The starting design is an antibody Fv modelled against the phage XkdN-like tail assembly chaperone protein (TAC) from Bacteroidota, with both of its chains touching the target. Every structure and every change in binding described here is computed rather than measured.

Target: MNTQISQDQINLWKSKYKDIFKITVEDKVAYLKKPDRKILAAATAASTNNPMKFNEVILLNCWLGGDEEIKTEDSYFLGVSAKINELIEVKQAELEKL

Starting design: VH: QVQLQESGPGLVKPSETLSLTCTVSGFSVSRRSVHWVRQAPGKGLEWLGVIFDSGKTNYNTPFTSRLTISVDTSKNQFSLKLSSVTAADTAVYYCARLEPNWDDHWGQGTLVTVSS VL: EIVLTQSPDFQSVTPKEKVTITCRASQSVYLQLHWYQQKPDQSPKLLIKHIDELESGIPSRFSGSGSGTDFTLTINSLEAEDAATYYCQQGASYPYTFGQGTKLEIK

The two are predicted to dock like this:
């Protein structure tokens, strides 16, 4: 089966979600939306006793399309997990005591 | 917009194989995964299984020995076969896209009655 | 398998009243708890996704809340057209499962 997503589909996802990400693990791909604070909070809560749950919750709740093996097969899941933190944008802050 | 349409015989004899087709139309390659859900008359929704874009399947536990879900990509058609049917398999059968972030669409459903 | 238990099974309700339907999961479904509406002779229709996100085109009188294993669908000021059966559904793990349903009728 061809699992590649057309540019038209990517553009449709962008019309609903601002940032769309593609993660490639060998011949498999995942298309994800950017996690928001609600998703990040759920992932953090899930990870209390199992750090791998953080990545699983992000992947499950941000999933738009792609090869399901990324969600179901350990080697592909571990591969995509290495890139999950790059979906999380953090702006630098400065603290000043007045 | 994605549209799904179930079709197949409305009457199946006990012990035979129930066979249904789901035709997917509309734009987008996102129609690669299809779920099957059924609903016995007056009862709730029961998830049967899914076929992924790789052709791999996941079946609900009670159906693993009787259920086959397949795809014909040349026709954009998904098929469900349920073998050794009984009256308990009488239901409305739906095919659906269950991707809540993007693509939640259901067919209109087709009633299949298992009767002698 | 994750079992979803809804309450009540059935409710007869006066228009404009507030309706609350609960769904309890046998284990955490994180954010993968969704609500469907099914009117007679129709396919299920997604109302609320990920606990509390209203699907496009759904009236704002519908809302969802909850966390962990306990979830609530609320209809604020019921309309006659809301007479339907409501299902919660989890997509956290295979097999996907639905609650047994809650049928709402109008008095």
């Amino acid at each position: 089966m061809n699992t590649q997503i057309s540019q038209d589909q990517i553009n449709l996802w962008k019309s609903k979600y601002k940032d769309i990400f593609k993660i490639t693990v060998e011949d498999k791909v995942a298309y994800l939306k950017k996690p928001d604070r609600k998703i990040l909070a759920a992932a953090t809560a899930a990870s209390t006793n199992n750090p791998m749950k953080f990545n699983e919750v992000i992947l499950l709740n941000c999933w738009l399309g792609g090869d399901e093996e990324i969600k179901t097969e350990d080697s592909y899941f571990l591969g995509v997990s290495a890139k999950i933190n790059e979906l999380i944008e953090v702006k630098q802050a400065e603290l000043e005591k007045l | 917009q994605v549209q799904l349409q179930e079709s197949g015989p409305g009457l199946v004899k006990p012990s035979e194989t129930l066979s249904l087709t789901c035709t997917v139309s509309g734009f987008s390659v996102s129609r690669r995964s299809v779920h099957w859900v059924r609903q016995a008359p007056g009862k709730g929704l029961e998830w049967l299984g899914v076929i992924f874009d790789s052709g791999k399947t996941n079946y609900n536990t009670p159906f693993t020995s009787r259920l086959t879900i397949s795809v014909d990509t040349s026709k954009n058609q998904f098929s469900l076969k349920l073998s050794s049917v009984t009256a308990a398999d009488t239901a409305v059968y739906y095919c659906a896209r269950l991707e809540p972030n993007w693509d939640d669409h259901w067919g209109q459903g087709t009633l299949v009655t298992v009767s002698s | 398998e994750i079992v979803l238990t809804q309450s009540p099974d059935f409710q007869s309700v006066t228009p404009k009243e507030k309706v609350t339907i609960t769904c309890r999961a046998s284990q955490s479904v994180y954010l993968q708890l969704h609500w469907y509406q099914q009117k007679p002779d129709q396919s299920p229709k997604l109302l609320i996704k990920h606990i509390d996100e209203l699907e496009s085109g759904i009236p704002s009188r519908f809302s969802g809340s909850g966390s962990g294993t306990d979830f609530t669908l609320t209809i604020n000021s019921l309309e006659a057209e809301d007479a339907a059966t409501y299902y919660c559904q989890q997509g956290a793990s295979y097999p996907y499962t639905f609650g047994q349903g809650t049928k709402l009728e109008i008095k």

Residues are numbered sequentially along each chain, not by an antibody scheme. In CDR-H3, heavy-chain N101 forms a web of hydrogen bonds, while W102 lies against the target helix carrying Q9, L12 and W13. In CDR-L1, light-chain Y30, L31 and Q32 cover a helical surface that includes target A42, V57 and L60. Light-chain D52 and E53 both form salt bridges with target K38. This design is the running best until another scores above it.

The first design makes the heavy-chain replacements R32Y, N101S and W102N, and it scores far below the start. R32, in CDR-H1, has no steady contact to lose, but N101 hydrogen-bonds with target K16, Y17, K33, N61 and W63, and W102 supplies a broad packing surface. The variant cannot be placed reliably, so damage to those CDR-H3 contacts is only an inference.

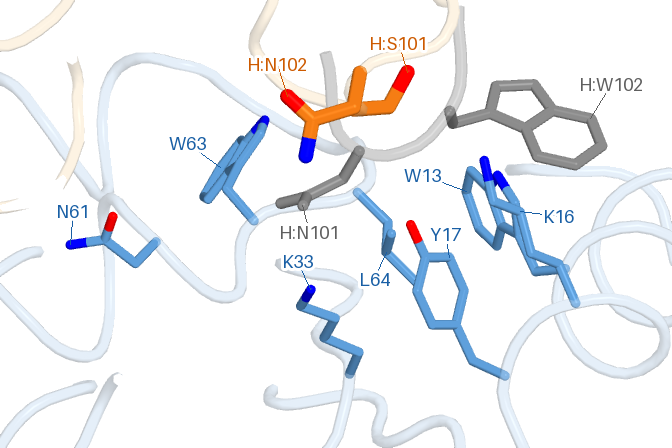
Heavy-chain N101S and W102N are laid onto the earlier pose near target W13, Y17 and N61, with old side chains gray, new ones orange and target residues blue. These views use one predicted model apiece and draw its polar contacts as dashes; the text follows the consensus of the predictions, so the two can differ.

With heavy-chain N101Y and W102D, computed binding goes down sharply. A bulky ring replaces the compact amide that bonds to the target backbone, and a charge replaces the indole beside target W13. The new contacts are uncertain, and the pair does not reveal which replacement is responsible.

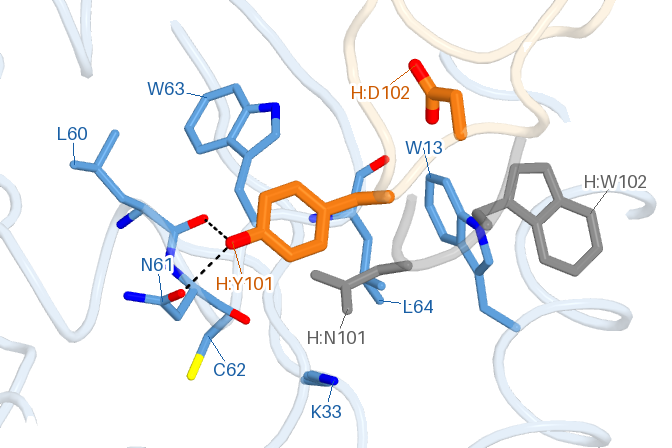
Heavy-chain N101Y and W102D are shown with target W13, K33, N61 and W63.

Heavy-chain R32Y, F52K and N101S together score far below the running best. F52, in CDR-H2, rests against target E68, where a lysine could in principle pair with the acid, but no dependable pose emerges. Each design so far alters heavy-chain N101, which casts suspicion on that change without isolating it.

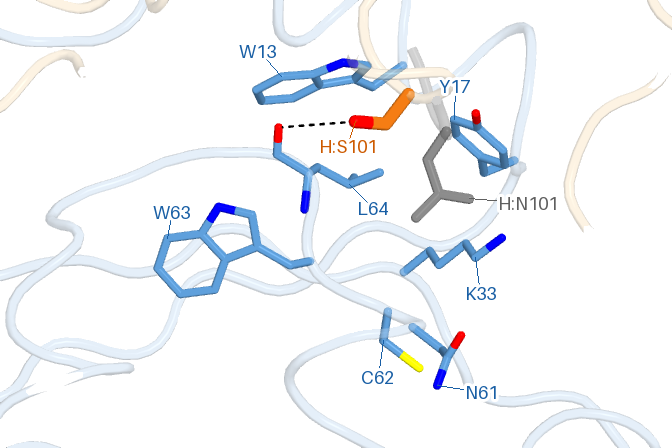
Heavy-chain N101S appears among target Y17, K33, N61 and W63.

The next design pairs heavy-chain S28G with F52R and scores about level with the running best, so neither is kept. Position 28 makes no lasting contact as serine or glycine. Arginine preserves the packing against target E68 and adds a salt bridge to it. Such a bridge may earn little because both charges must give up some water to form it.

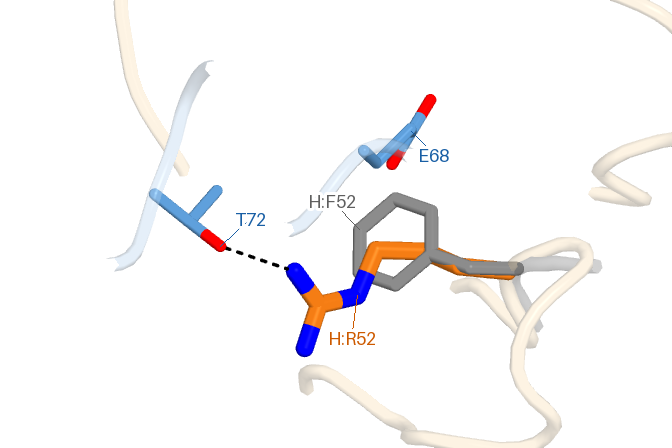
Heavy-chain F52R is drawn beside target E68 and T72.

When heavy-chain R32Y is combined with E99A, computed binding goes down. E99, in CDR-H3, sits near target E68, so removing its negative charge might be expected to relieve repulsion. The modelled complex is too uncertain to explain why the design instead loses ground.

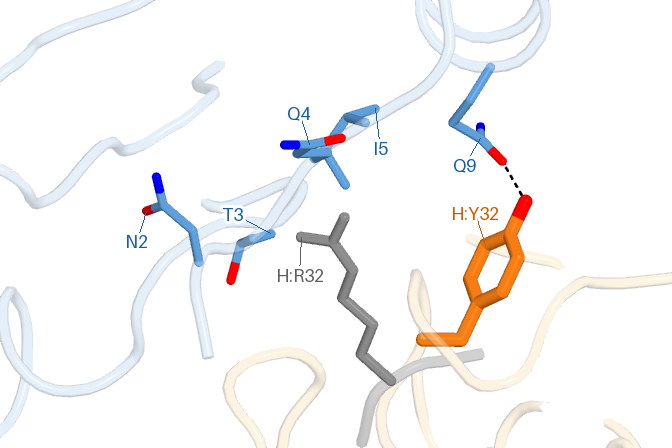
Heavy-chain R32Y is shown near target N2, T3, Q4, I5 and Q9.

Light-chain L31V, made alone, scores far below the running best. The leucine nestles among target K38, I39, A42 and N61. Valine is also hydrophobic, but it is shorter and branches closer to the backbone. Its placement is unresolved, though a plausible reading is that it cannot fill the same space.

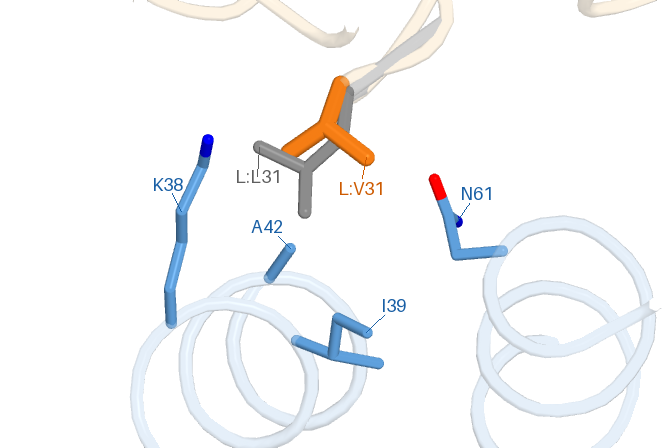
Light-chain L31V is overlaid on the earlier pose with target K38, I39, A42 and N61.

Heavy-chain R32Q with light-chain D52Q sends computed binding down. The first changes a residue with no steady partner, while the second removes a charge that pairs with target K38. Losing that salt bridge is the likelier cause, although there is no trustworthy structure to confirm it.

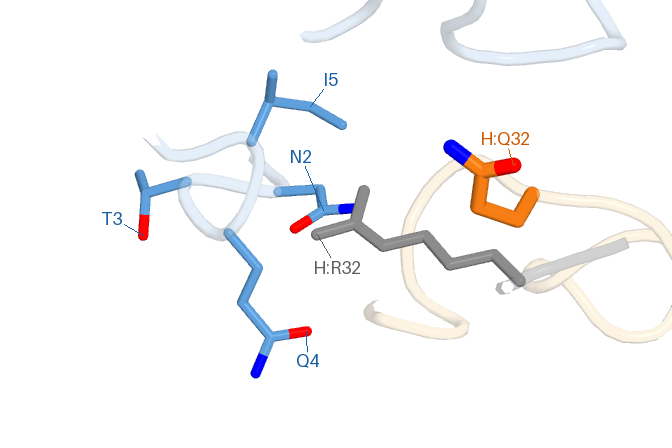
Heavy-chain R32Q is drawn with target N2 through I5.

A design carrying heavy-chain W102N and light-chain L31G and Q32R scores far below the running best. It removes two hydrophobic side chains from the interface and puts a long cation where glutamine touches target L60 and hydrogen-bonds to N61. The fit cannot be modelled with confidence, but the valine result suggests that losing the leucine is part of the cost.

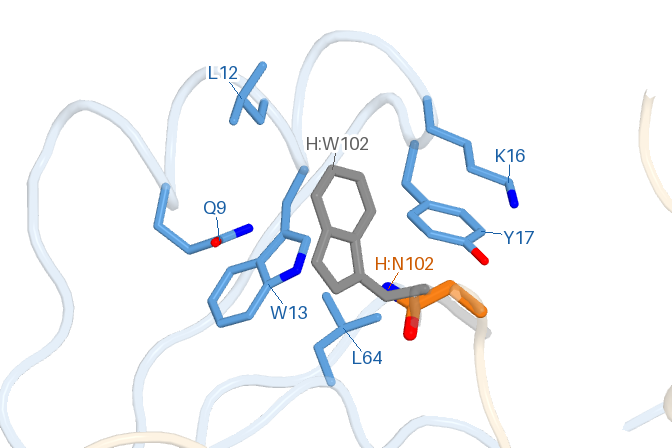
Heavy-chain W102N is superimposed on the earlier pose beside target Q9, L12 and W13.

Light-chain H50W leaves computed binding essentially unchanged and is not carried forward. This CDR-L2 position hydrogen-bonds to target K38 through its own backbone, so the bond survives the swap. The new ring reaches target N61, and heavy-chain W102 gains packing and a hydrogen bond with target L64. Extra contacts do not necessarily make a design score higher.

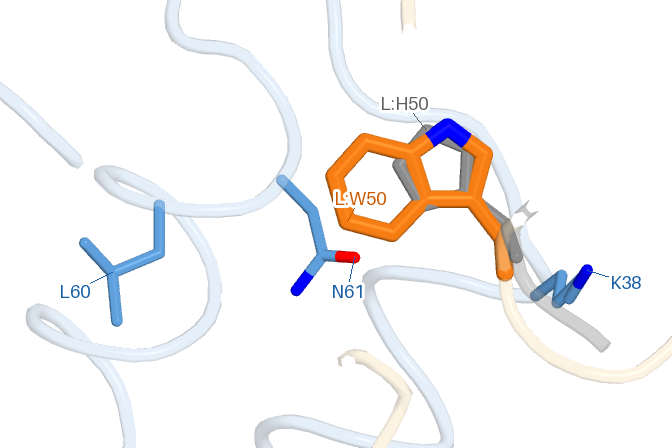
Light-chain H50W appears with target K38, L60 and N61.

Heavy-chain R32Y, made alone, scores far above the running best and takes its place. Neither arginine nor tyrosine holds a steady target contact here, so the effect is probably indirect, perhaps through the seating of CDR-H3. Heavy-chain W102 now packs against target Y17, and heavy-chain E99 no longer sits close to target E68. The earlier designs containing R32Y evidently hide its benefit behind their other replacements. In particular, E99A is unfavorable alongside this tyrosine.

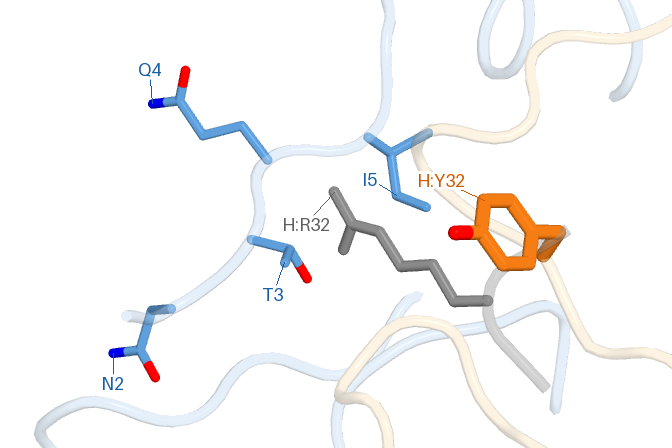
Heavy-chain R32Y is shown beside target N2, T3, Q4 and I5.

On this new background, heavy-chain N101H and W102F with light-chain K49D drive computed binding far down. In the running best, N101 bonds to the backbone of target L60 and W63, W102 bonds to that of L64, and the framework residue K49 has no stable contact. Histidine changes the bonding geometry, and phenylalanine lacks the indole NH. Either could matter, but the variant's pose is too doubtful to tell.

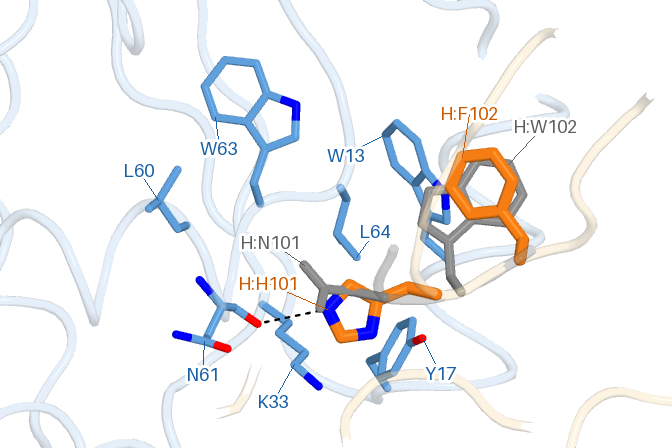
Heavy-chain N101H and W102F are drawn among target Y17, L60, W63 and L64.

Heavy-chain R31D, F52Y and W102D score above the running best, and all three are carried forward. Where R31 only grazes target S6 and Q9, aspartate hydrogen-bonds to the side chain and backbone of S6 and leans on Q9. Tyrosine meets target E68 much as phenylalanine does. D102 trades the indole's packing for hydrogen bonds to target W13 and Y17 and a salt bridge with K16. CDR-H2 also gains contacts with target M1, N2 and T3.

No single replacement can claim the gain, though both aspartates appear well matched to nearby hydrogen-bond donors. Since W102D is accommodated here, N101Y becomes the stronger suspect in their earlier pairing.

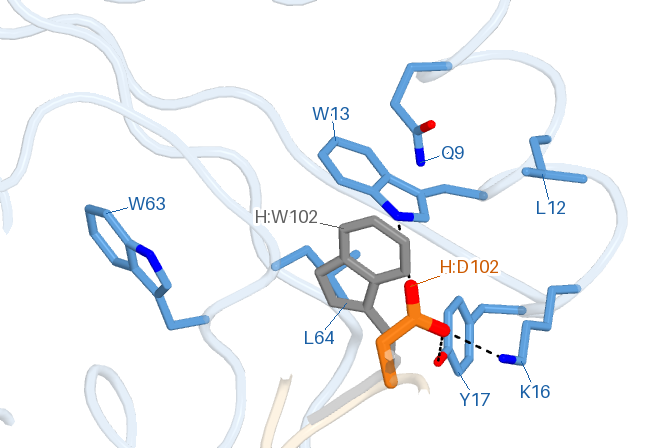
Heavy-chain W102D is shown with target W13, K16 and Y17.

With light-chain D52S alone, computed binding goes down steeply. The salt bridge to target K38 gives way to a glancing touch, and heavy-chain D31 loses its contacts with target S6 and Q9. This suggests that the charge pair helps position the whole Fv, in keeping with the earlier design containing D52Q.

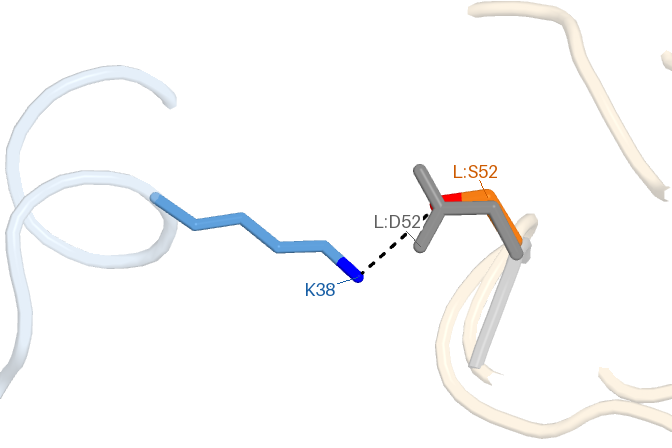
Light-chain D52S is drawn next to target K38.

Heavy-chain D31Y joined to light-chain H50Y and D52R scores far below the running best. The first removes the carboxylate that bonds to target S6, the second alters a position that tolerates tryptophan, and the third puts a positive charge where an acid pairs with target K38. Repulsion is a reasonable explanation, but no reliable arrangement is predicted and the effects cannot be separated.

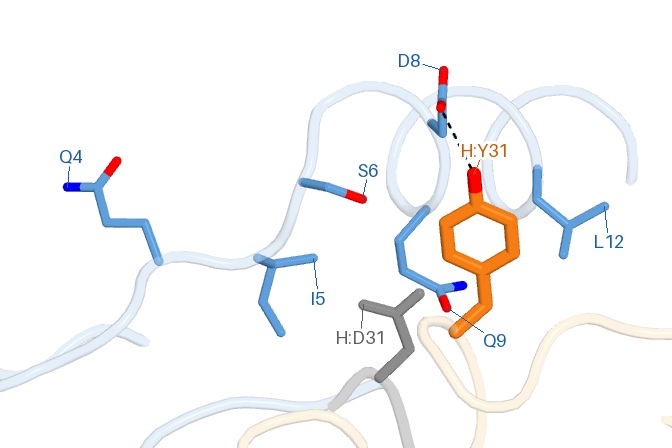
Heavy-chain D31Y appears near target S6, D8 and Q9.

Heavy-chain Y52F with light-chain A92W brings computed binding up, and both are kept. The restored phenylalanine still rests on target E68. In CDR-L3, alanine scarcely reaches target L60, whereas tryptophan spreads across E56, V57 and L60. Light-chain Y30 gains contact with target K53, while light-chain Q32 leaves target L60 and heavy-chain K56 loses its bond to target M1. The broader packing probably helps, although A92W is not tested alone.

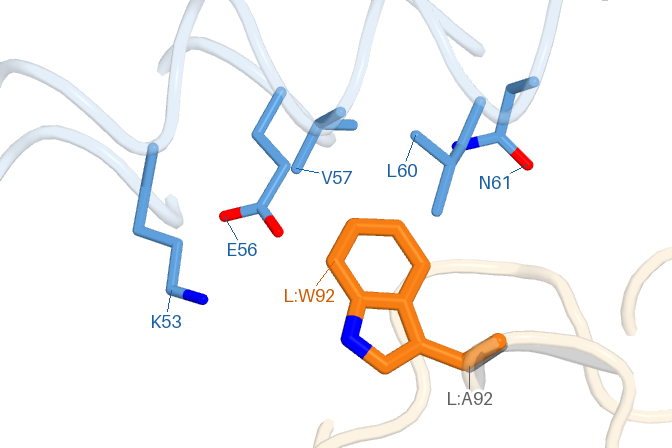
Light-chain A92W is shown against target E56, V57 and L60.

This design is the best overall and scores far above the start, with a confidently predicted interface. It differs from the start by heavy-chain R31D, R32Y and W102D and light-chain A92W.

Final design: VH: QVQLQESGPGLVKPSETLSLTCTVSGFSVSDYSVHWVRQAPGKGLEWLGVIFDSGKTNYNTPFTSRLTISVDTSKNQFSLKLSSVTAADTAVYYCARLEPNDDDHWGQGTLVTVSS VL: EIVLTQSPDFQSVTPKEKVTITCRASQSVYLQLHWYQQKPDQSPKLLIKHIDELESGIPSRFSGSGSGTDFTLTINSLEAEDAATYYCQQGWSYPYTFGQGTKLEIK

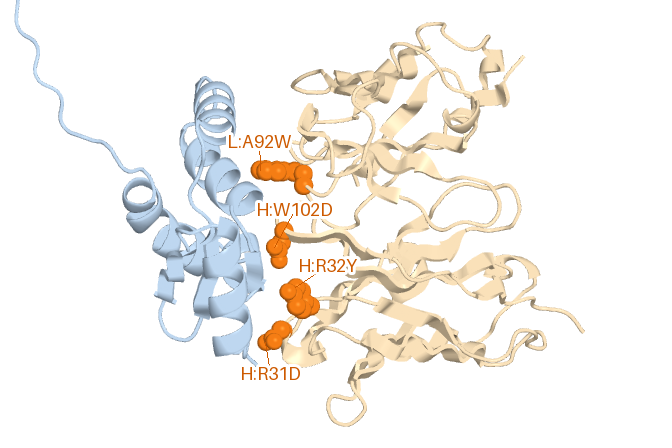
The whole final complex shows the target in pale blue, the binder in pale orange and the side chains that differ from the start as orange spheres.

On the heavy chain, the predictions favor a largely polar interface. Tyrosine at 32 has the clearest support, and in the final model it packs against and hydrogen-bonds to target Q9. Asparagine at 101 bonds to the target backbone, and every design replacing it scores far lower, though always with other changes present. Aspartates suit position 31, beside target S6, and position 102, facing target W13, K16 and Y17, with evidence that comes from their joint introduction. Position 52 appears more permissive, accepting phenylalanine, tyrosine or arginine against target E68.

On the light chain, the predictions favor leucine at 31 against target I39 and A42, aspartate at 52 for target K38, and probably a large aromatic at 92 over target V57 and L60. They argue against shortening that leucine, neutralizing or reversing that acid, disturbing heavy-chain N101, or trimming heavy-chain E99 to alanine merely because it starts near a like charge.